Target, a peptidase C39-like domain-containing protein: MPKQLQDEWCWAAVSIALRSFYGRNGNAMTQCQLACKVLCNPNCCDSLTDCNRPEDLQVALVAAGVTAQLFAGPLNEQDITNQLQNNRAIGVRIAWSSSNAHFVSVFGIYDTQTQGVWVDVGDPDVGGGVGTTSLDALTSNYRSGGGVWTHTYLTA

Starting design, a 64-residue minibinder: QRYFEHQRFELSFLLKSYDLSEENRAYLRREFERIFERALNGAPLEAVREFLRVFREVAEREAQ

Structure prediction before any mutation:
């Protein structure tokens, strides 16, 4: 997952990465260009702080040309496996509070038999943009502070 | 078996979602094949962690 260019732009980073993955555009799009479209502000590439605002991932994905269906709650192992087998990435909303939420993507899953189920996560707020965590941790104890998986974005 | 199918999607996702040079794409494809040949013997999580470490190093260099 490419790094988010503003503190509140996880929705832009995830959406641009998925746009690039699905290849449904004639032209590349940058995070600030997506922000211009989502926020209806032509100046997001010139005045980034004016556009550094939280936004819903589904709104951002649709604006990036990615189909997204929003569902409340996490997915289980079987549902994650089914999406990935169909070559579809998964958007995830993590919340620490009603006013502190973040977006990541799931792009891999493994049943290790002895260490449980693990997932590969694209997180635009961590170094390198990719990591592995247990499905249990992604679901109910993500990063410091115990982030909870509140919503799922089924992309296509 | 399911792990191997998911690993191919993982590679495709990573190579397509990052803006990487063709040289680094080819390098990462070769590293993926080398690392996951070992995973056929039942150590998929170790292979995934190793590949993601290699991928992170390349992605960080490309971003500089």

The site included a largely hydrophobic patch around target L18, F21, L84, A89 and F107, and a neighbouring strand surface carrying target Y110, W118, D120 and V130. Binder helix 1 lay across the patch, helix 3 rested on the strands, and the loop after helix 1 reached the target's N-terminus. All structures and binding effects here are model predictions, not experimental findings. Each mutant was compared with its parent, the best design up to that point, and mutations always refer to the binder.

When it came to S17->R, binding was predicted to get far worse. Binder S17, at the end of helix 1, had rested against target A17, and with arginine the binder could not be placed reliably. A long, charged side chain was probably too much for so close an approach.

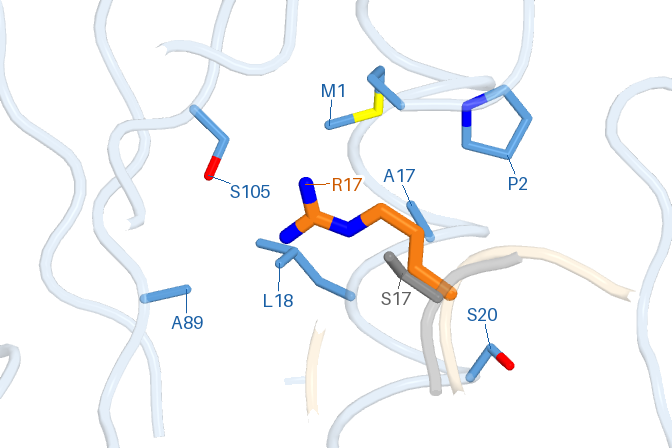
S17->R laid onto the parent's pose, with the old side chain in gray, the new one in orange and target residues, including A17, L18 and S20, in blue. In every panel, a dashed line is a polar contact in that particular model; some don't hold up in repeat predictions, and the text doesn't count them.

In the predictions, F9->V appeared to compromise binding severely. Binder F9 on helix 1 had nestled among target F21, L84, N87 and F107, whereas the mutant's position on the target was uncertain. Valine is hydrophobic too, but it is short and less suited to a helix, and it probably could not span the surface that the ring covered.

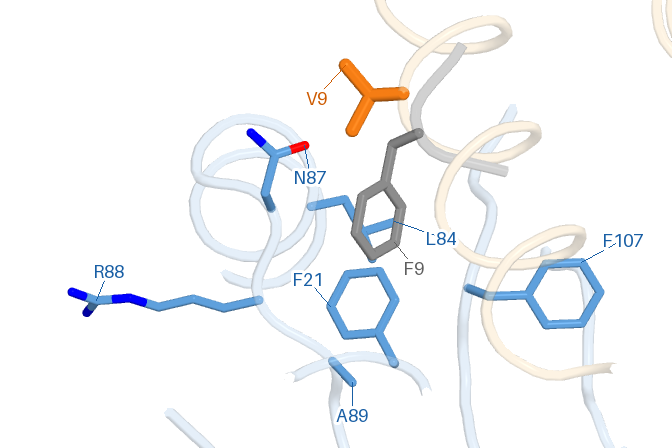
F9->V beside target F21, L84, N87 and F107.

After V48->Y, the predicted affinity was much lower. Binder V48 on helix 3 had lain against target Y110. No dependable model of the mutant complex emerged, but a plausible reading is that a large ring in place of compact valine kept the helix from settling onto the strands.

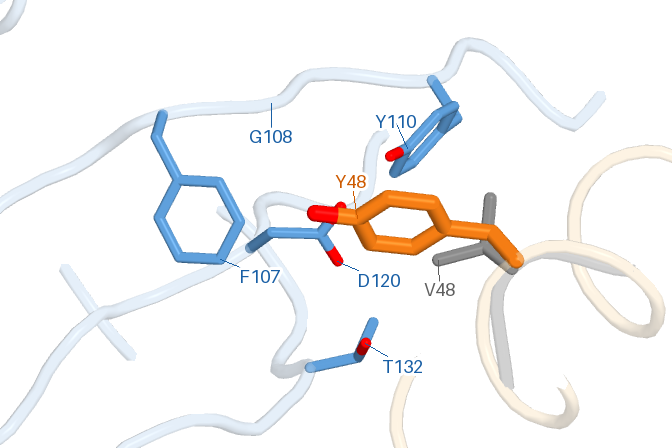
V48->Y laid onto the parent's pose, near target Y110, D120 and T132.

As a variant of the parent, F9->Y was modelled as a far weaker binder, with no clear binding orientation. Tyrosine kept the ring that had met target F21, L84, N87 and F107 and added only a hydroxyl. That group may have lacked room, or been buried without a hydrogen-bond partner.

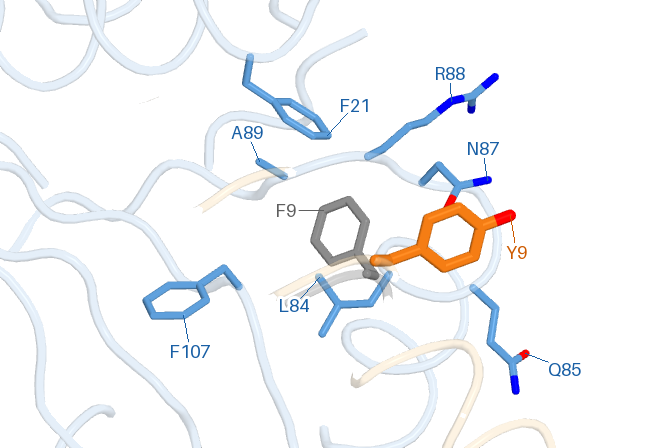
F9->Y laid onto the parent's pose, near target F21, L84, N87 and F107.

With F13->Y, computed binding got much worse. Binder F13, one helical turn from F9, had sat among target L18, F21, A89 and F107, and the mutant could not be docked with any certainty. Those side chains are all nonpolar, so the hydroxyl probably gave up its water with nothing in return.

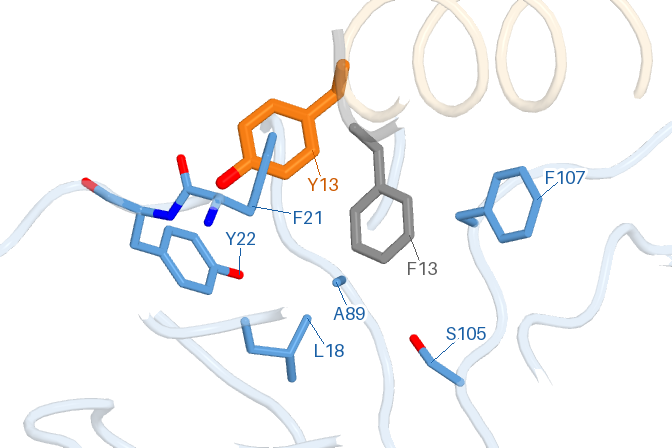
F13->Y laid onto the parent's pose, among target L18, F21, A89 and F107.

According to the modelling, S17->I appeared to compromise binding. The serine's contact with target A17 gave way to a complex too uncertain to interpret. The penalty was smaller than with arginine, but since isoleucine is uncharged, it suggested that bulk was itself a problem here.

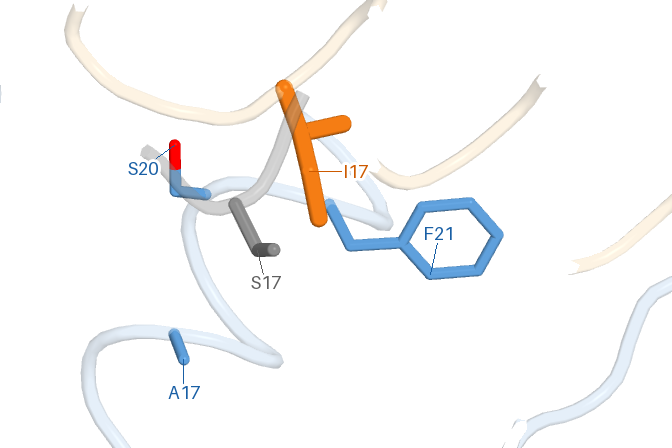
S17->I laid onto the parent's pose, facing target A17, S20 and F21.

After R56->P, the expected affinity was far lower. Binder R56 on helix 3 had lain along target G128 and V130 and hydrogen-bonded to the V130 backbone. The mutant had no trustworthy placement. Proline lacks the backbone NH that a helix relies on, so it may have distorted helix 3.

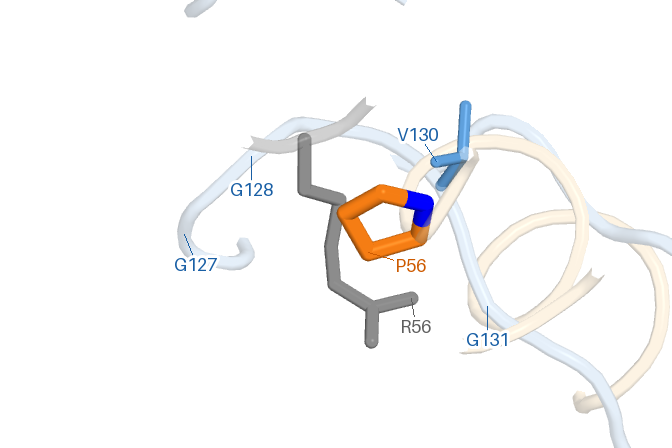
R56->P laid onto the parent's pose, along target G128, V130 and G131.

As a variant of the parent, E10->A was predicted to be a far stronger binder. Binder E10 on helix 1 had touched target F107 and hydrogen-bonded to target Y110, but its negative charge sat close to that of target D120. Alanine kept only the F107 contact, while binder Y18 gained target V130, and binder V48 and L52 reached target T132. Relief of the repulsion probably outweighed the lost hydrogen bond. This mutant became the parent.

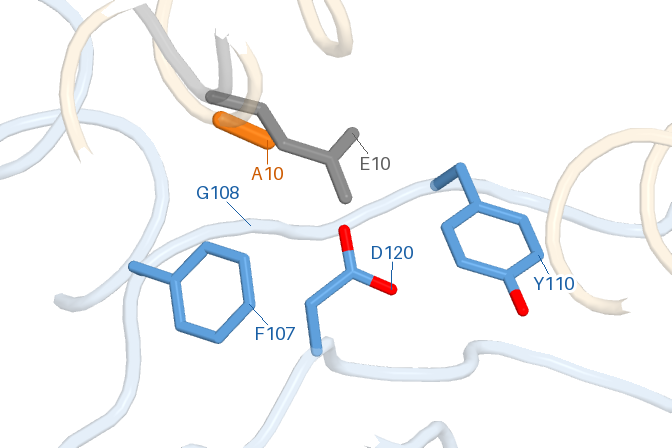
E10->A beside target F107, Y110 and D120.

When it came to F13->N, modelled binding got far worse. Asparagine still touched target F21 and F107 and hydrogen-bonded to the backbones of target L84 and F107, but the ring's contacts with target L18 and A89 were gone. Among other shifts, binder F9 lost target F21 and N87. The new polar bonds apparently could not replace a well-filled hydrophobic patch.

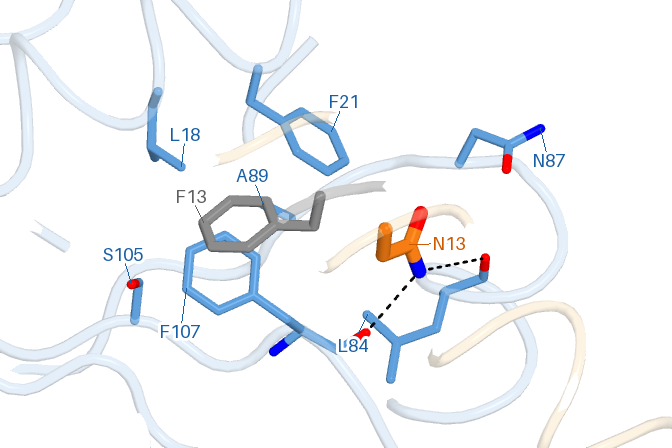
F13->N among target L18, F21, L84, A89 and F107.

In the predictions, S17->T appeared to boost binding. Threonine kept the contact with target A17 and added target F21, suggesting that one extra methyl filled a space too small for isoleucine or arginine. Elsewhere, binder Y3 moved from target Y110 to Q113, and binder H6 met target Q85. The mutation was carried forward with E10->A.

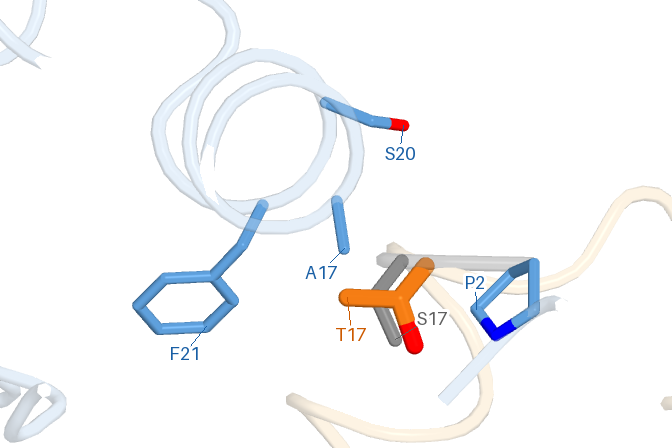
S17->T facing target A17, S20 and F21.

After R56->M, the computed affinity was about the same, and the parent was kept. Methionine gave up the hydrogen bond to the target V130 backbone but lay against target G129 and V130. That bond therefore seemed dispensable, which supported the idea that proline's harm had come through the helix.

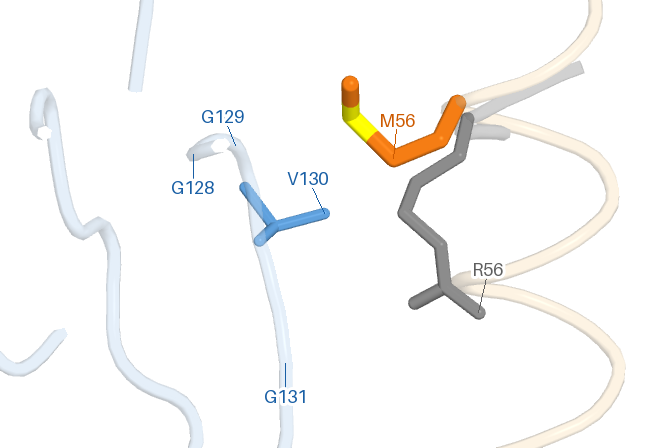
R56->M along target G128, G129 and V130.

As a variant of the parent, R49->Y was predicted to be a weaker binder. Binder R49 on helix 3 had only grazed target W118 and T132. Tyrosine made fuller contact with T132, while binder Y3 and H6 lost target Q113 and Q85, respectively. The local contacts did not explain the decline.

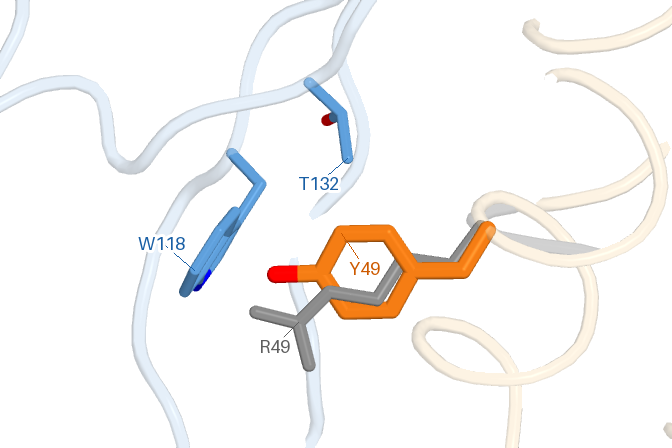
R49->Y near target W118 and T132.

With Q7->M, predicted binding stayed about where it was. Binder Q7 on helix 1 had hydrogen-bonded to target D120 in this parent, and methionine leaned on target Y110 instead. Binder Y3 also shifted from target Q113 to Y110 and the D111 backbone. Gains and losses seemed to cancel, and the mutation was not retained.

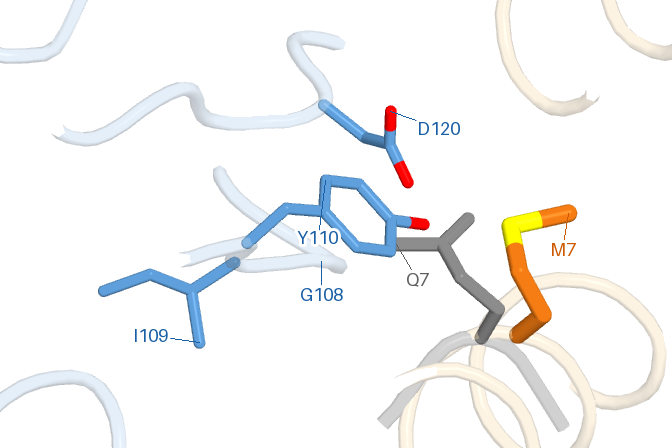
Q7->M beside target Y110 and D120.

According to the modelling, Y18->R appeared to compromise binding. Binder Y18, in the loop after helix 1, had covered target M1, P2 and V130 and hydrogen-bonded to the M1 backbone. Arginine bonded to the backbones of target M1 and G128 but lost the packing, so hydrogen bonds alone seemed insufficient here.

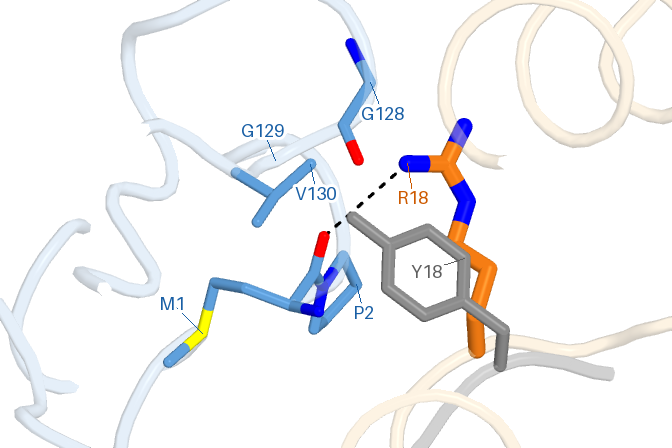
Y18->R near target M1, P2, G128 and V130.

After Y18->M, the predicted affinity was lower. Methionine stayed against target M1 and P2 but lost target V130 and the hydrogen bond to the M1 backbone. Taken with the arginine mutant, this suggested that tyrosine suited the position by offering both a broad nonpolar face and a polar tip.

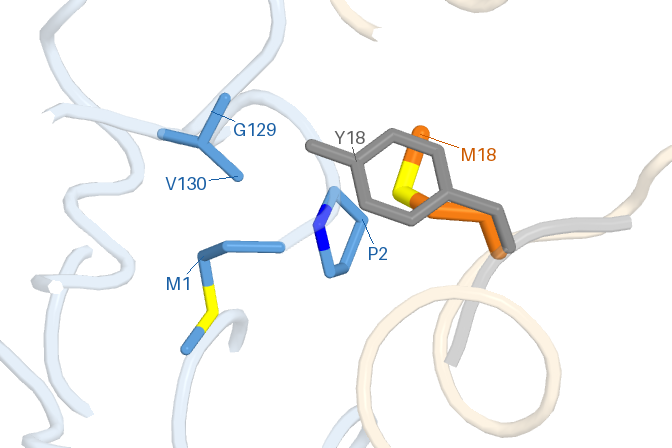
Y18->M near target M1, P2 and V130.

As a variant of the parent, F13->M was modelled as a much weaker binder. Methionine reached target F21, A89 and F107 but missed L18, and new hydrogen bonds from binder H6 and Y18 to the target backbone did not compensate. With tyrosine and asparagine also disfavored, the patch seemed to need the shape of a flat, wholly nonpolar ring.

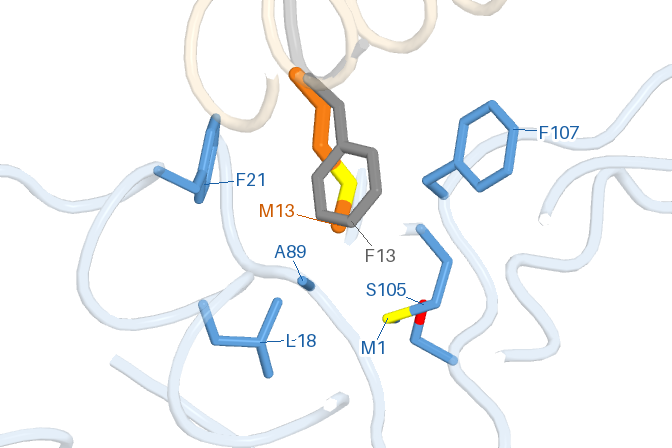
F13->M among target L18, F21, A89 and F107.

When it came to Y3->F, binding was predicted to get better. Binder Y3, near the start of helix 1, had touched and hydrogen-bonded to target Q113, whereas phenylalanine lay against target Y110. Binder Y18 and R56 gained contact with target G128 and binder F55 with target V130, although binder L14 and Y18 lost V130. Removing the hydroxyl may have freed the ring to settle on an aromatic partner. This mutant became the parent.

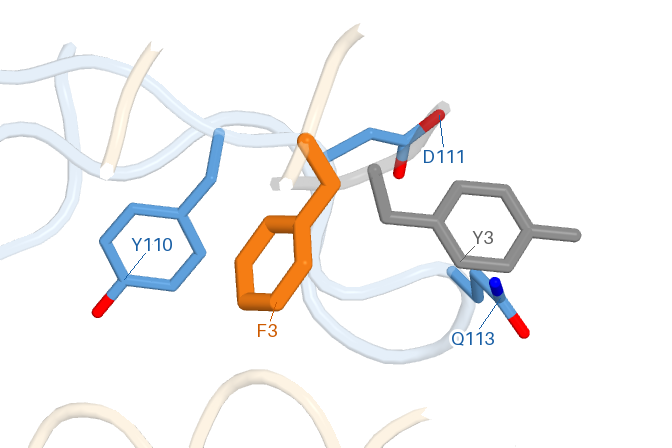
Y3->F beside target Y110, D111 and Q113.

In the predictions, R49->P appeared to compromise binding. Proline touched target T132, which arginine had only brushed, but binder P44, L45 and V48 lost contact with target T112, Y110 and T132, respectively. Proline may have disturbed the start of helix 3. Since tyrosine also fared worse, arginine may have contributed something that the contacts did not show.

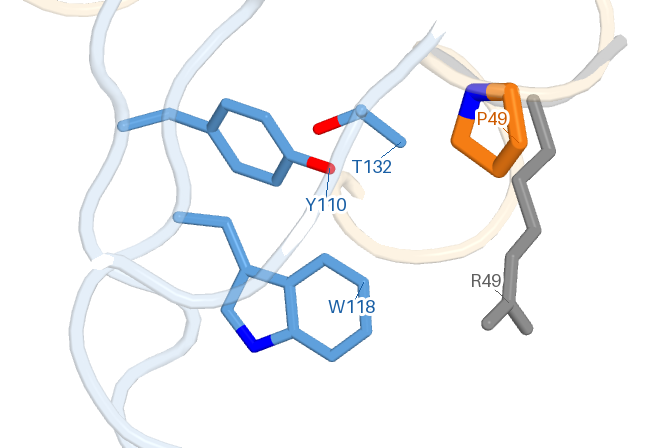
R49->P near target Y110, W118 and T132.

The best design overall carried Y3->F, E10->A and S17->T, and it was predicted to bind far better than the start, with a confidently modelled interface.

Final design: QRFFEHQRFALSFLLKTYDLSEENRAYLRREFERIFERALNGAPLEAVREFLRVFREVAEREAQ

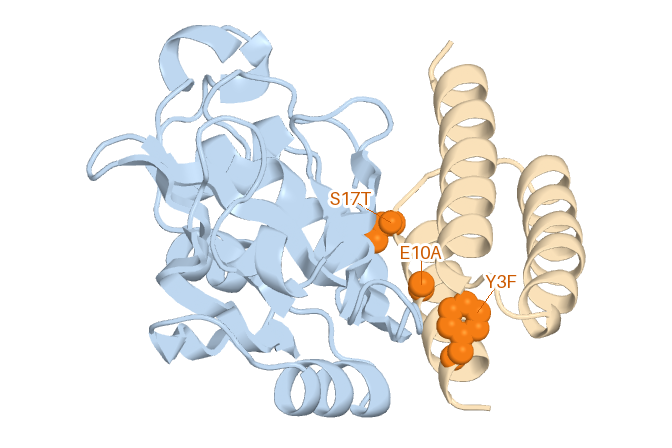
The final complex, with the target in pale blue, the binder in pale orange and the side chains changed by Y3->F, E10->A and S17->T as orange spheres.

The predictions favored a binder anchored by phenylalanines at positions 9 and 13, on the hydrophobic patch around target F21 and F107. Every replacement tried there was heavily penalized, even tyrosine. They also favored small, uncharged alanine at position 10 near target D120, threonine at 17 against target A17 and F21, phenylalanine at 3 against target Y110, and tyrosine at 18 to pack and hydrogen-bond at the target's N-terminus. On helix 3, compact valine was preferred at 48 and arginine at 49. Binder position 7 accepted glutamine or methionine, and 56 accepted arginine or methionine.

The predictions argued against a negative charge facing target D120, large side chains at binder positions 17 and 48, and proline within helix 3 at 49 or 56. They also disfavored giving up ring packing for extra hydrogen bonds at binder positions 13 and 18.